# Reshaping a minibinder against a Klebsiella diguanylate cyclase

An aspartate sits just beyond the end of a greasy strand, offering a binder hydrogen bonds from both its backbone and its charged side chain. It belongs to our target, a diguanylate cyclase from Klebsiella pneumoniae, or possibly one domain of it.

Target sequence: MLCIIHDITEEVHLKKELEFSAAHDPLTGLLNRREFHRLVEAPTFIPRGYCLLLIDIDHFKSINDIHGHQKGDEVLLVLSRILETSVDREDKIYRWGGEEFLLFCPIRRSATR

Starting binder, 78 residues: PRRFERLVELLRERREESDDDHVVLEADFGPITIRAASDDPDIAYSRALDVFLNIVRGIDGDDEIADLLAEVEERIRR

The predicted pose of the binder on its target:
Amino acid sequence: MLCIIHDITEEVHLKKELEFSAAHDPLTGLLNRREFHRLVEAPTFIPRGYCLLLIDIDHFKSINDIHGHQKGDEVLLVLSRILETSVDREDKIYRWGGEEFLLFCPIRRSATR
Amino acid sequence: PRRFERLVELLRERREESDDDHVVLEADFGPITIRAASDDPDIAYSRALDVFLNIVRGIDGDDEIADLLAEVEERIRR
Repeated sequence: MLCIIHDITEEVHLKKELEFSAAHDPLTGLLNRREFHRLVEAPTFIPRGYCLLLIDIDHFKSINDIHGHQKGDEVLLVLSRILETSVDREDKIYRWGGEEFLLFCPIRRSATR
Repeated sequence: PRRFERLVELLRERREESDDDHVVLEADFGPITIRAASDDPDIAYSRALDVFLNIVRGIDGDDEIADLLAEVEERIRR
């Protein structure tokens, strides 16, 4: 009996790419705005103490106008990397808009020790 | 569930709004603006300052990006 093994590696890669694209910004790899809504709407979300930071790049249009959009994208990439190294494990970083980033920082409470 | 979304929109609109649950702060540091909201204003300020200092330090460590941003600020100084 001849056994034919079908390689589904390409289909698995395509599915993973689609799922990643639905949750992440394609330029920076950060979570997208939709994932923040998913976080706060989840039934398991417990709104404890927190800090929200909205970070904007001032004059981002001027960066693109003077240096081109590829350089503007490089600024976004550099900032996203800096933000990833600036947060704790429990913090979440989102690309909120074209030049905006949101940090969600839960505050640890030591009520139970 | 939509109160966090509303809070983010208030930060985006640059409104300052005080209520019993939250304090909204804004800090403008050169080419970067940080708006922070927390039920603890000291934490909001401290966290915003930490993030800003890390951004400045990171940009200073990248000569190409630092030069690019300095040129943009020079052109729009007026």

That aspartate is the target's Asp58. The binder's second strand pairs with the target's backbone at Leu52, Leu54, Asp56 and Asp58, while its second and third helices cover neighboring, largely hydrophobic surfaces.

All structures and outcomes here are computed, and none has been checked by experiment. Each step makes three changes to the binder and is compared with the reference, the best design so far.

## Step 1: Arg47Trp/Ile59Ser/Ile76Gln

Predicted binding is essentially unchanged. Binder Trp47 trades arginine's salt bridge to target Asp91 for broader contact, including Leu53, Leu103 and Cys105. Gln76 lets go of target His59 and Ser62, and Ser59 only grazes target Ile82, as isoleucine did. Gains and losses may cancel, and the starting design remains the reference.

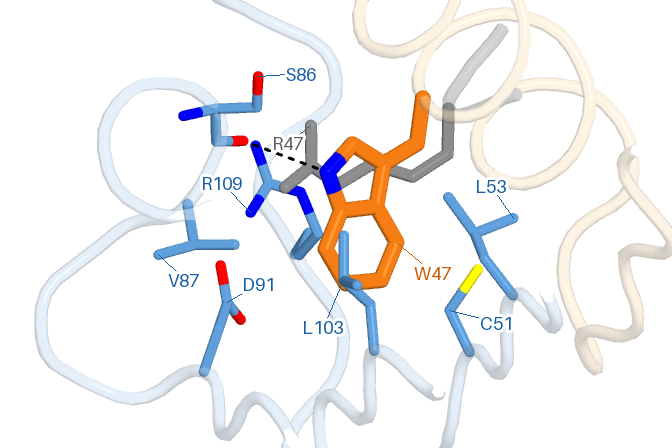
Arg47Trp near target Cys51, Leu53 and Asp91, with the old side chain gray, the new one orange and target residues blue. Throughout, dashed lines are the polar contacts of just the one model drawn; the text counts only contacts that most of the models share.

## Step 2: Glu9Met/Val51Thr/Glu64Asp

The prediction hardly moves, so the reference stays. Binder Thr51, similar in shape to valine, still rests on target Leu53. The shorter Asp64 loses both a salt bridge to target Lys71 and an unfavorable approach to Glu74, perhaps an even trade. Binder position 9 stays clear of the target.

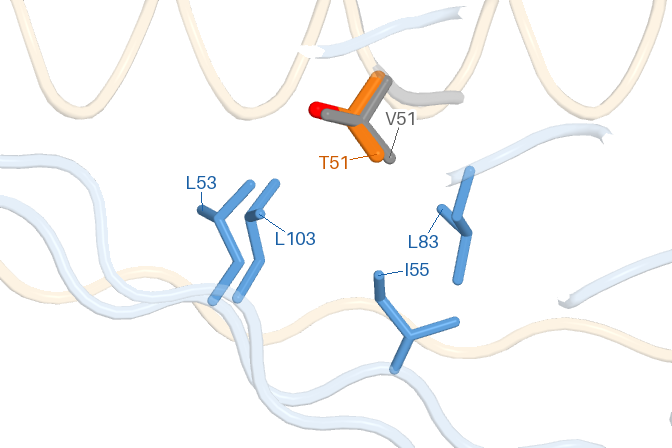
Val51Thr beside target Leu53, Ile55, Leu83 and Leu103.

## Step 3: Glu5Leu/Glu64Ala/Ile76Phe

These changes finish level with the reference and are set aside. Binder Leu5 finds new contact with target Phe36, His37 and Val40, while Phe76 keeps isoleucine's partners, target His59 and Ser62. Ala64 sheds attraction and repulsion together. The added hydrophobic contact brings no evident net benefit.

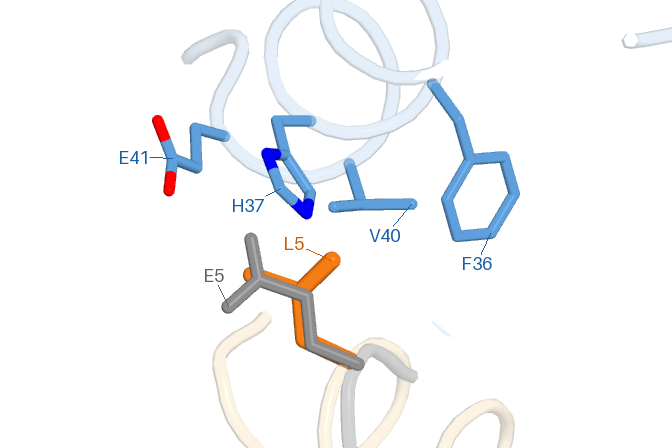
Glu5Leu with target Phe36, His37, Val40 and Glu41.

## Step 4: Ala48Met/Asp62His/Ile76Val

This trio comes out ahead in the prediction and becomes the reference. Binder His62 settles against target Val78, which aspartate only brushed; a ring plausibly suits that nonpolar surface better than a carboxylate. Val76 keeps target His59 but releases Ser62, and Met48, like alanine, only skims target Leu53. Binder Leu11 also gains target Phe36 and Phe104, so no single change can claim the credit.

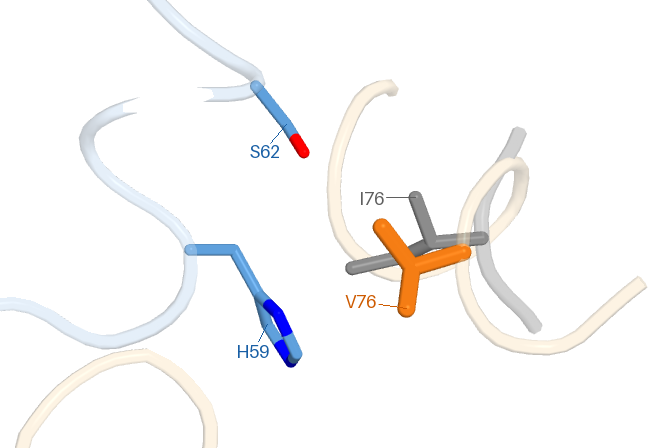
Ile76Val next to target His59 and Ser62.

## Step 5: Arg47Lys/Glu71Met/Val72Pro

Predicted affinity holds steady, and nothing is kept. Binder Lys47 preserves the salt bridge to target Asp91 and adds contact with Leu53 and Cys105. Met71 cannot make glutamate's hydrogen bond to target His67, and Pro72 withdraws from target Ser62 and Ile63. This end of the third helix appears forgiving, unless lysine is compensating.

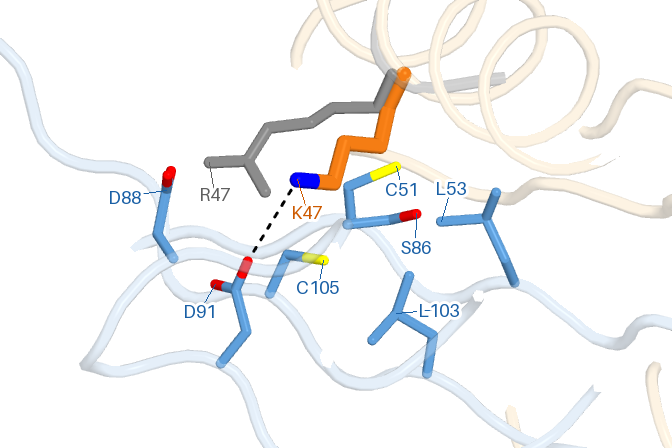
Arg47Lys among target Cys51, Leu53, Asp91 and Cys105.

## Step 6: Arg3Val/Leu11Glu/Pro31Ile

The reference stands, with predicted binding about the same. Binder Glu11 abandons leucine's hydrophobic patch, including target Phe36, Tyr50 and Phe104. Val3 loses a salt bridge to target Glu100 and a repulsion from Arg33, while Ile31 retains the backbone bond to target Asp58. That so much contact can vanish suggests the first helix contributes little.

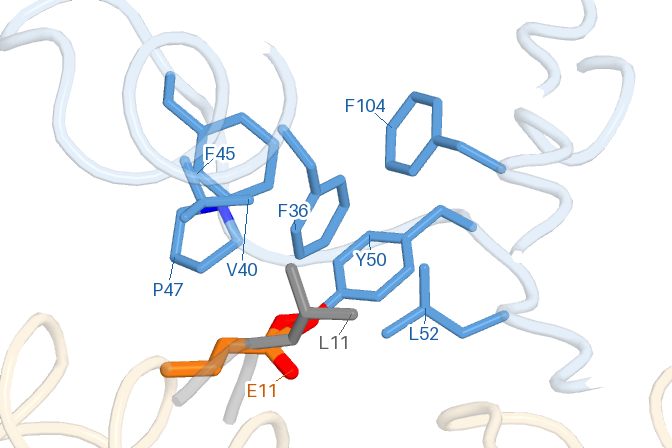
Leu11Glu with target Phe36, Val40, Tyr50 and Phe104.

## Step 7: Leu11Ile/Arg12Lys/Ala37Ile

No clear difference emerges in the prediction, and the changes are dropped. Binder Ile11 covers less of leucine's patch, and Lys12 loses a glancing touch on target Tyr50. Ile37 leans on target Leu52 while keeping the backbone bond to it, as befits a branched residue comfortable in strands.

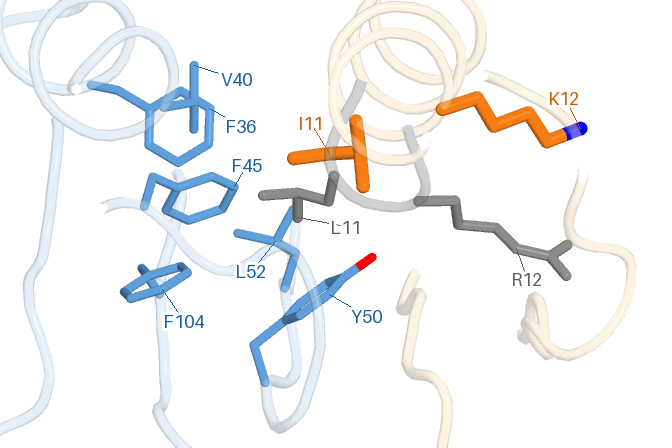
Leu11Ile and Arg12Lys near target Phe36, Tyr50 and Leu52.

## Step 8: Gly30Asn/Thr33Trp/Ile65Leu

This combination is expected to reduce affinity sharply and is discarded. Binder Trp33 keeps threonine's hydrogen bonds to target Asp56 and Asp58 and now lies against both. Asn30 brushes target His59 instead of Asp58, and Leu65 adds target Val78 to Val75. These contacts do not explain the drop, though a bulky ring or the loss of a flexible glycine could strain the strand's entrance.

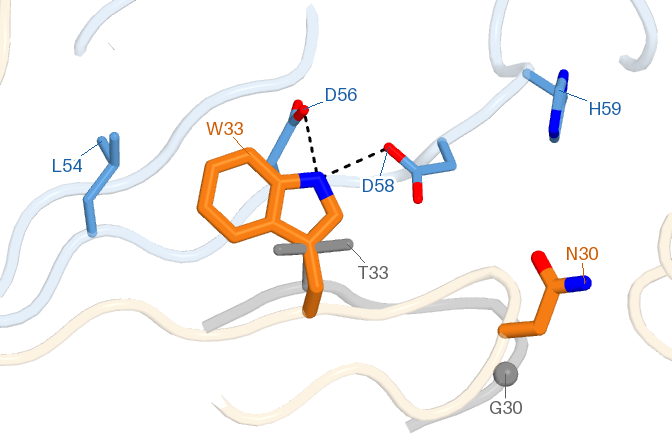
Thr33Trp and Gly30Asn by target Asp56, Asp58 and His59.

## Step 9: Leu7Ile/Arg14Lys/Val51Ile

Predicted binding is unchanged, as is the reference. Binder Ile51 reaches target Leu103 in addition to Leu53 and Ile55, so this hydrophobic hollow seems to have spare room. Ile7 adds target Leu52, while Lys14 exchanges arginine's hold on target Val40, Glu41 and Phe45 for Pro47.

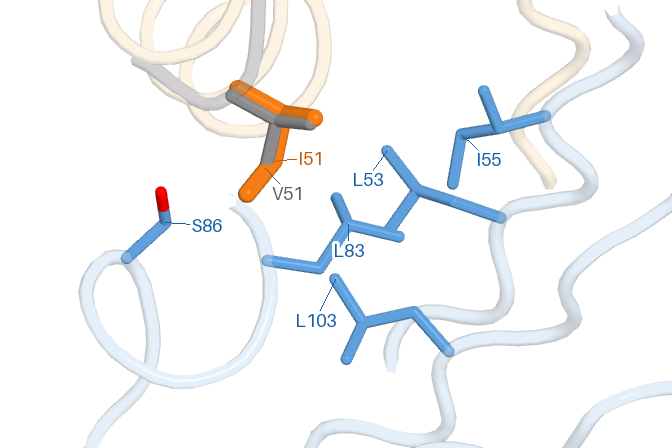
Val51Ile against target Leu53, Ile55 and Leu103.

## Step 10: Arg15His/Ile32Met/Ser38Glu

The design falls far behind in the prediction and goes no further. Binder Glu38 still touches target Cys51 but loses serine's hydrogen bond to the Tyr50 backbone. His15 leaves target Pro47, Arg48 and Tyr50, whereas Met32 presses more closely on target Ile55, Ile57 and Leu79. Disturbing both ends of the pairing strand may be the cost, although no change is isolated.

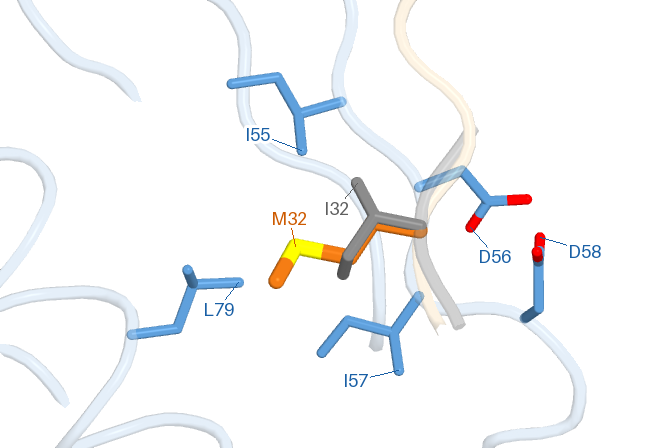
Ile32Met alongside target Ile55, Ile57 and Leu79.

## Step 11: Arg15Tyr/Met48Val/Leu68Asp

The prediction is a near tie, leaving the reference in place. Binder Asp68 gives up leucine's contact with target Ile63 but forms a salt bridge to Lys71, which may compensate. Tyr15 stays against target Pro47 and Tyr50 without arginine's hydrogen bond to the Arg48 backbone. Val48 meets target Leu53 as faintly as methionine does.

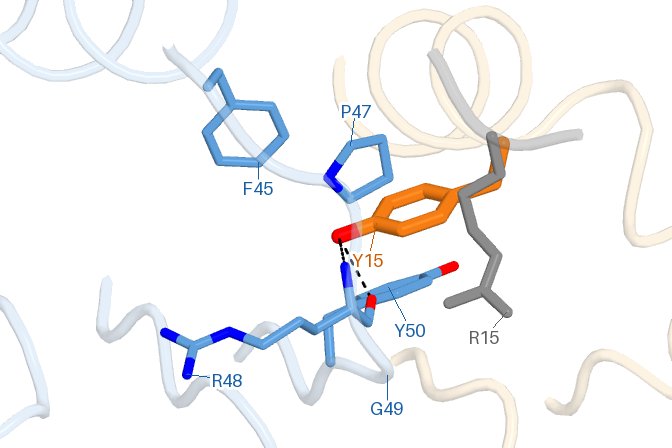
Arg15Tyr beside target Pro47, Arg48 and Tyr50.

## Step 12: Arg14Ser/His22Leu/Glu64Gln

Expected affinity neither rises nor falls appreciably, and the reference continues. Binder Ser14 no longer reaches target Val40, Glu41 or Phe45. Leu22 loses histidine's hydrogen bond to target Tyr50, and Gln64 disengages from target Lys71 and Glu74. These polar interactions look dispensable, perhaps because water competes for them.

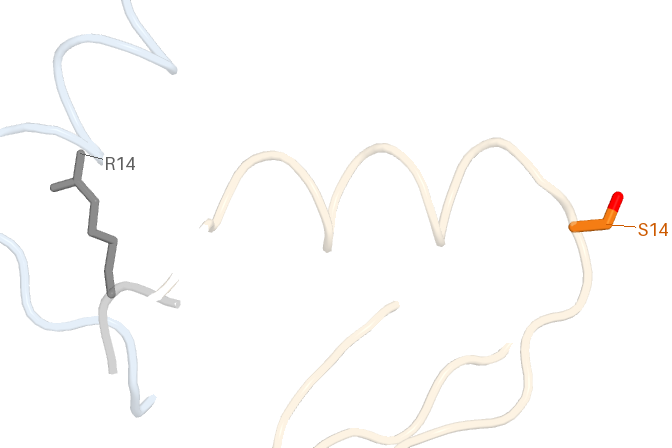
Arg14Ser, with the old binder overlaid on the new pose and no target residue close enough to draw.

## Step 13: Ala36Ser/Glu64Ala/Leu68Tyr

Predicted binding is reduced, so the set is rejected. Binder Tyr68 keeps target Ile63, His67 and Lys71 and adds Val75. Ser36 stays on target Leu53, and Ala64 loses its charge interactions, as tolerated in step 3. The contacts offer no clear cause; a hydroxyl against leucine or a crowded tyrosine ring could be responsible.

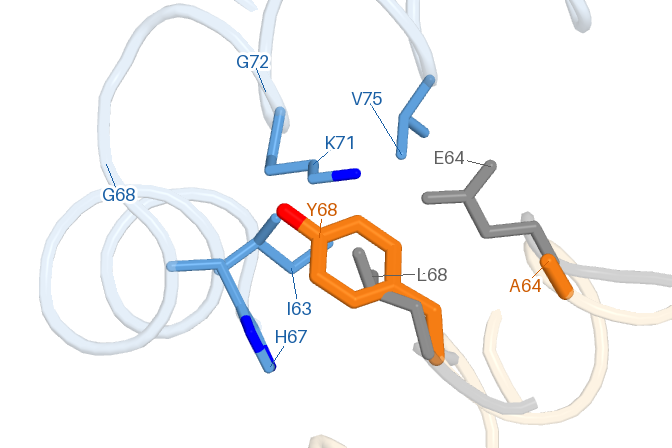
Leu68Tyr and Glu64Ala near target Ile63, His67, Lys71 and Val75.

## Step 14: Phe4Pro/Ala44Gly/Leu68Ile

These changes are expected to enhance affinity, and all three enter the reference. Binder Ile68 keeps leucine's partners and adds target Val75, as tyrosine did, but with less bulk. Pro4 releases target Leu52 and Leu54, and Gly44 only grazes target Cys51 and Ile107. Meanwhile binder Asp39 gains contact with target Arg48 and a hydrogen bond to the Gly49 backbone. The benefit may come from a general reseating of the binder.

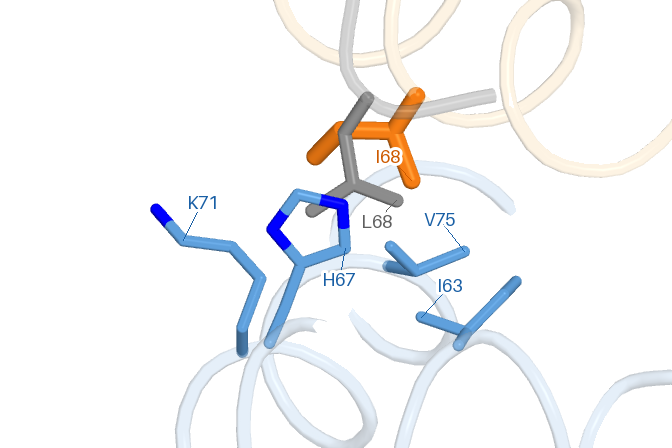
Leu68Ile among target Ile63, His67, Lys71 and Val75.

## Step 15: Pro31Gly/Asp39Pro/Glu71Asp

This variant trails the new reference in the prediction and is dropped. Binder Pro39 touches target Tyr50 but loses aspartate's hydrogen bonds to the Gly49 and Tyr50 backbone; proline has neither a polar side chain nor an amide hydrogen. Gly31 keeps the backbone bond to target Asp58 without proline's snug contact, and Asp71 still bonds to target His67.

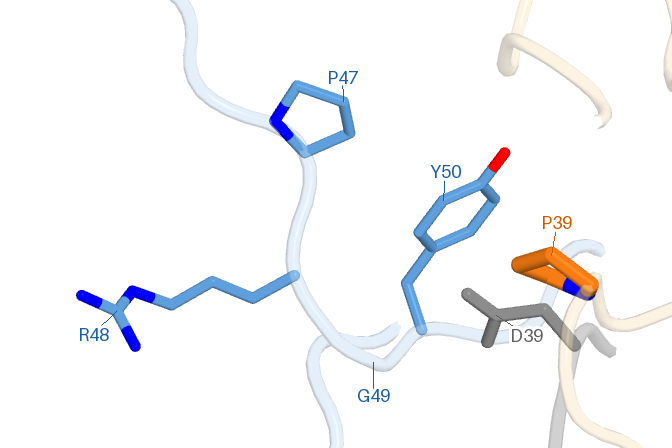
Asp39Pro by target Arg48, Gly49 and Tyr50.

## Step 16: Leu7Asp/Pro31Gly/Asp39Pro

Predicted binding is reduced, and the reference holds. Binder Asp7 gains a hydrogen bond to target Tyr50 and contact with Leu52, where leucine had no lasting partner. Gly31 and Pro39 repeat their previous losses, pointing toward that pair without separating them.

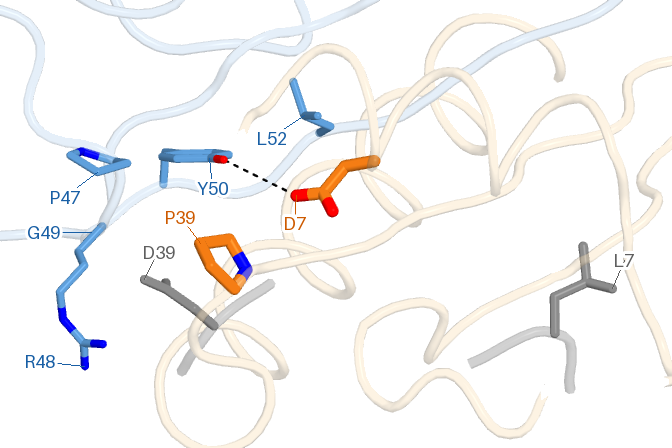
Asp39Pro and Leu7Asp near target Gly49, Tyr50 and Leu52.

## Step 17: Arg35Tyr/Asp39Pro/Asn54Asp

Lower affinity is expected, so none of these is retained. Binder Tyr35 keeps the backbone bond to target Leu54 but forfeits arginine's salt bridge to Asp56. Asp54 lacks asparagine's amide donor and loses the bond to target Ser86's backbone. Pro39 trades its hydrogen bonds for contact with target Ile107, and binder Ser38 detaches too. Any of these losses could matter.

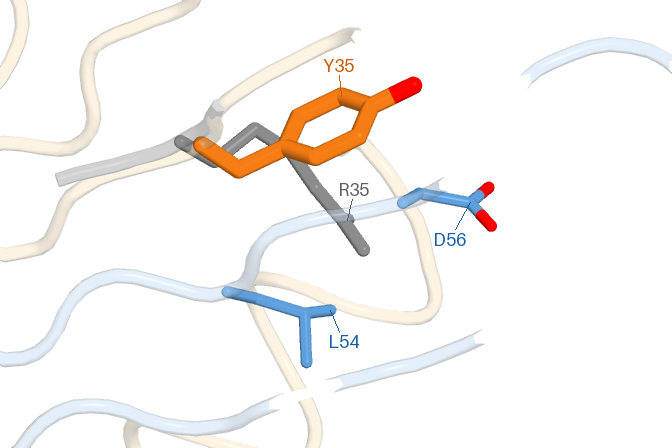
Arg35Tyr next to target Leu54 and Asp56.

## Step 18: Asp39Pro/Ile43Ala/Tyr45Arg

The design comes out behind in the prediction and is set aside. Binder Ala43 still touches target Ile107, and position 45 remains out of contact. Pro39 again loses the bonds to target Gly49 and Tyr50. Its presence in four setbacks makes it the likeliest common cause, although it is never tested alone.

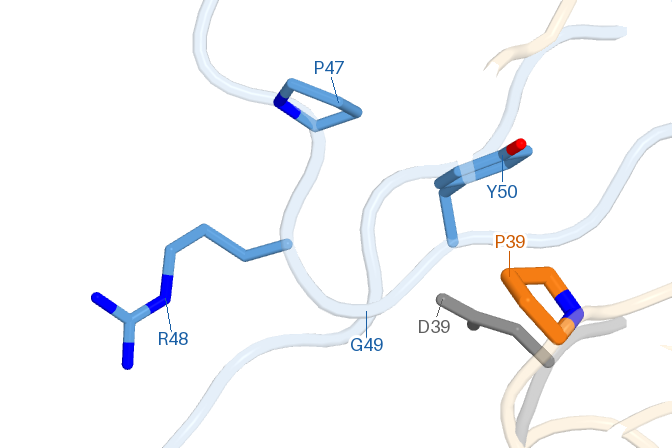
Asp39Pro with target Pro47, Arg48, Gly49 and Tyr50.

## Step 19: Ile59Asn/Glu64Ala/Ile68Leu

Predicted binding drops steeply, and the changes are discarded. Binder Asn59 leaves target Leu79 and only brushes Thr85. Leu68 shifts from target Ile63, His67 and Lys71 toward Val75 and Val78, while Ala64 loses the Lys71 salt bridge. The helices appear to have slipped. Earlier designs tolerate Ser59, Ala64 and Leu68, so the combination or its new context may be at fault.

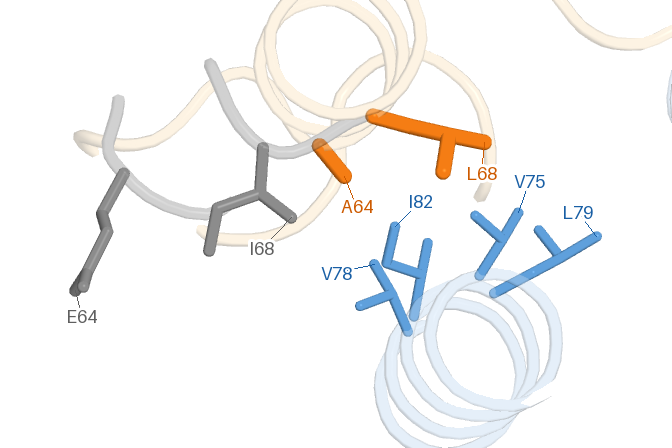
Ile68Leu and Glu64Ala with target Val75, Val78, Leu79 and Ile82, the old binder overlaid on the new pose.

## The resulting design

The best design comes from step 14 and carries Phe4Pro/Ala44Gly/Ala48Met/Asp62His/Leu68Ile/Ile76Val. It comes out far ahead of the start in the prediction, with a confidently modelled interface.

Final sequence: PRRPERLVELLRERREESDDDHVVLEADFGPITIRAASDDPDIGYSRMLDVFLNIVRGIDGHDEIADILAEVEERVRR

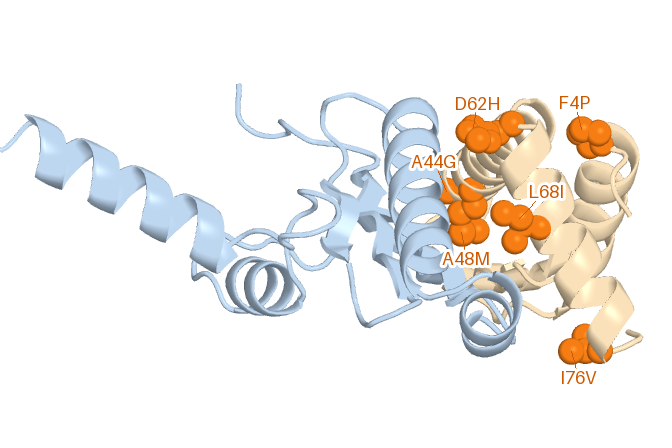
The final complex, with the target pale blue, the binder pale orange and side chains that differ from the start as orange spheres.

## What this target wants

The predictions favor an intact strand pairing, with binder positions 31, 33, 35 and 37 bonded to the target's backbone from Asp58 to Leu52. Polar side chains accompany it: binder Thr33 for target Asp58, Arg35 for Asp56, and Ser38 and Asp39 for the Gly49–Tyr50 backbone.

On the helices, they favor moderate hydrophobic shapes: binder Val51 against target Leu53, Ile55 against Leu83, Ile59 against Leu79, and Ile65 and Ile68 against Val75. Binder His62 covers target Val78, and Arg47 pairs with target Asp88 and Asp91. The first helix and the charge at binder position 64 appear negotiable.

Proline at binder position 39 is the clearest thing to avoid. Larger residues at 30, 33 or 38, methionine at 32, asparagine at 59 and tyrosine at 68 also deserve caution, though each is seen only alongside other changes. Overall, the predictions favor preserving the strand's hydrogen bonds and the seating of the helices over simply adding contact.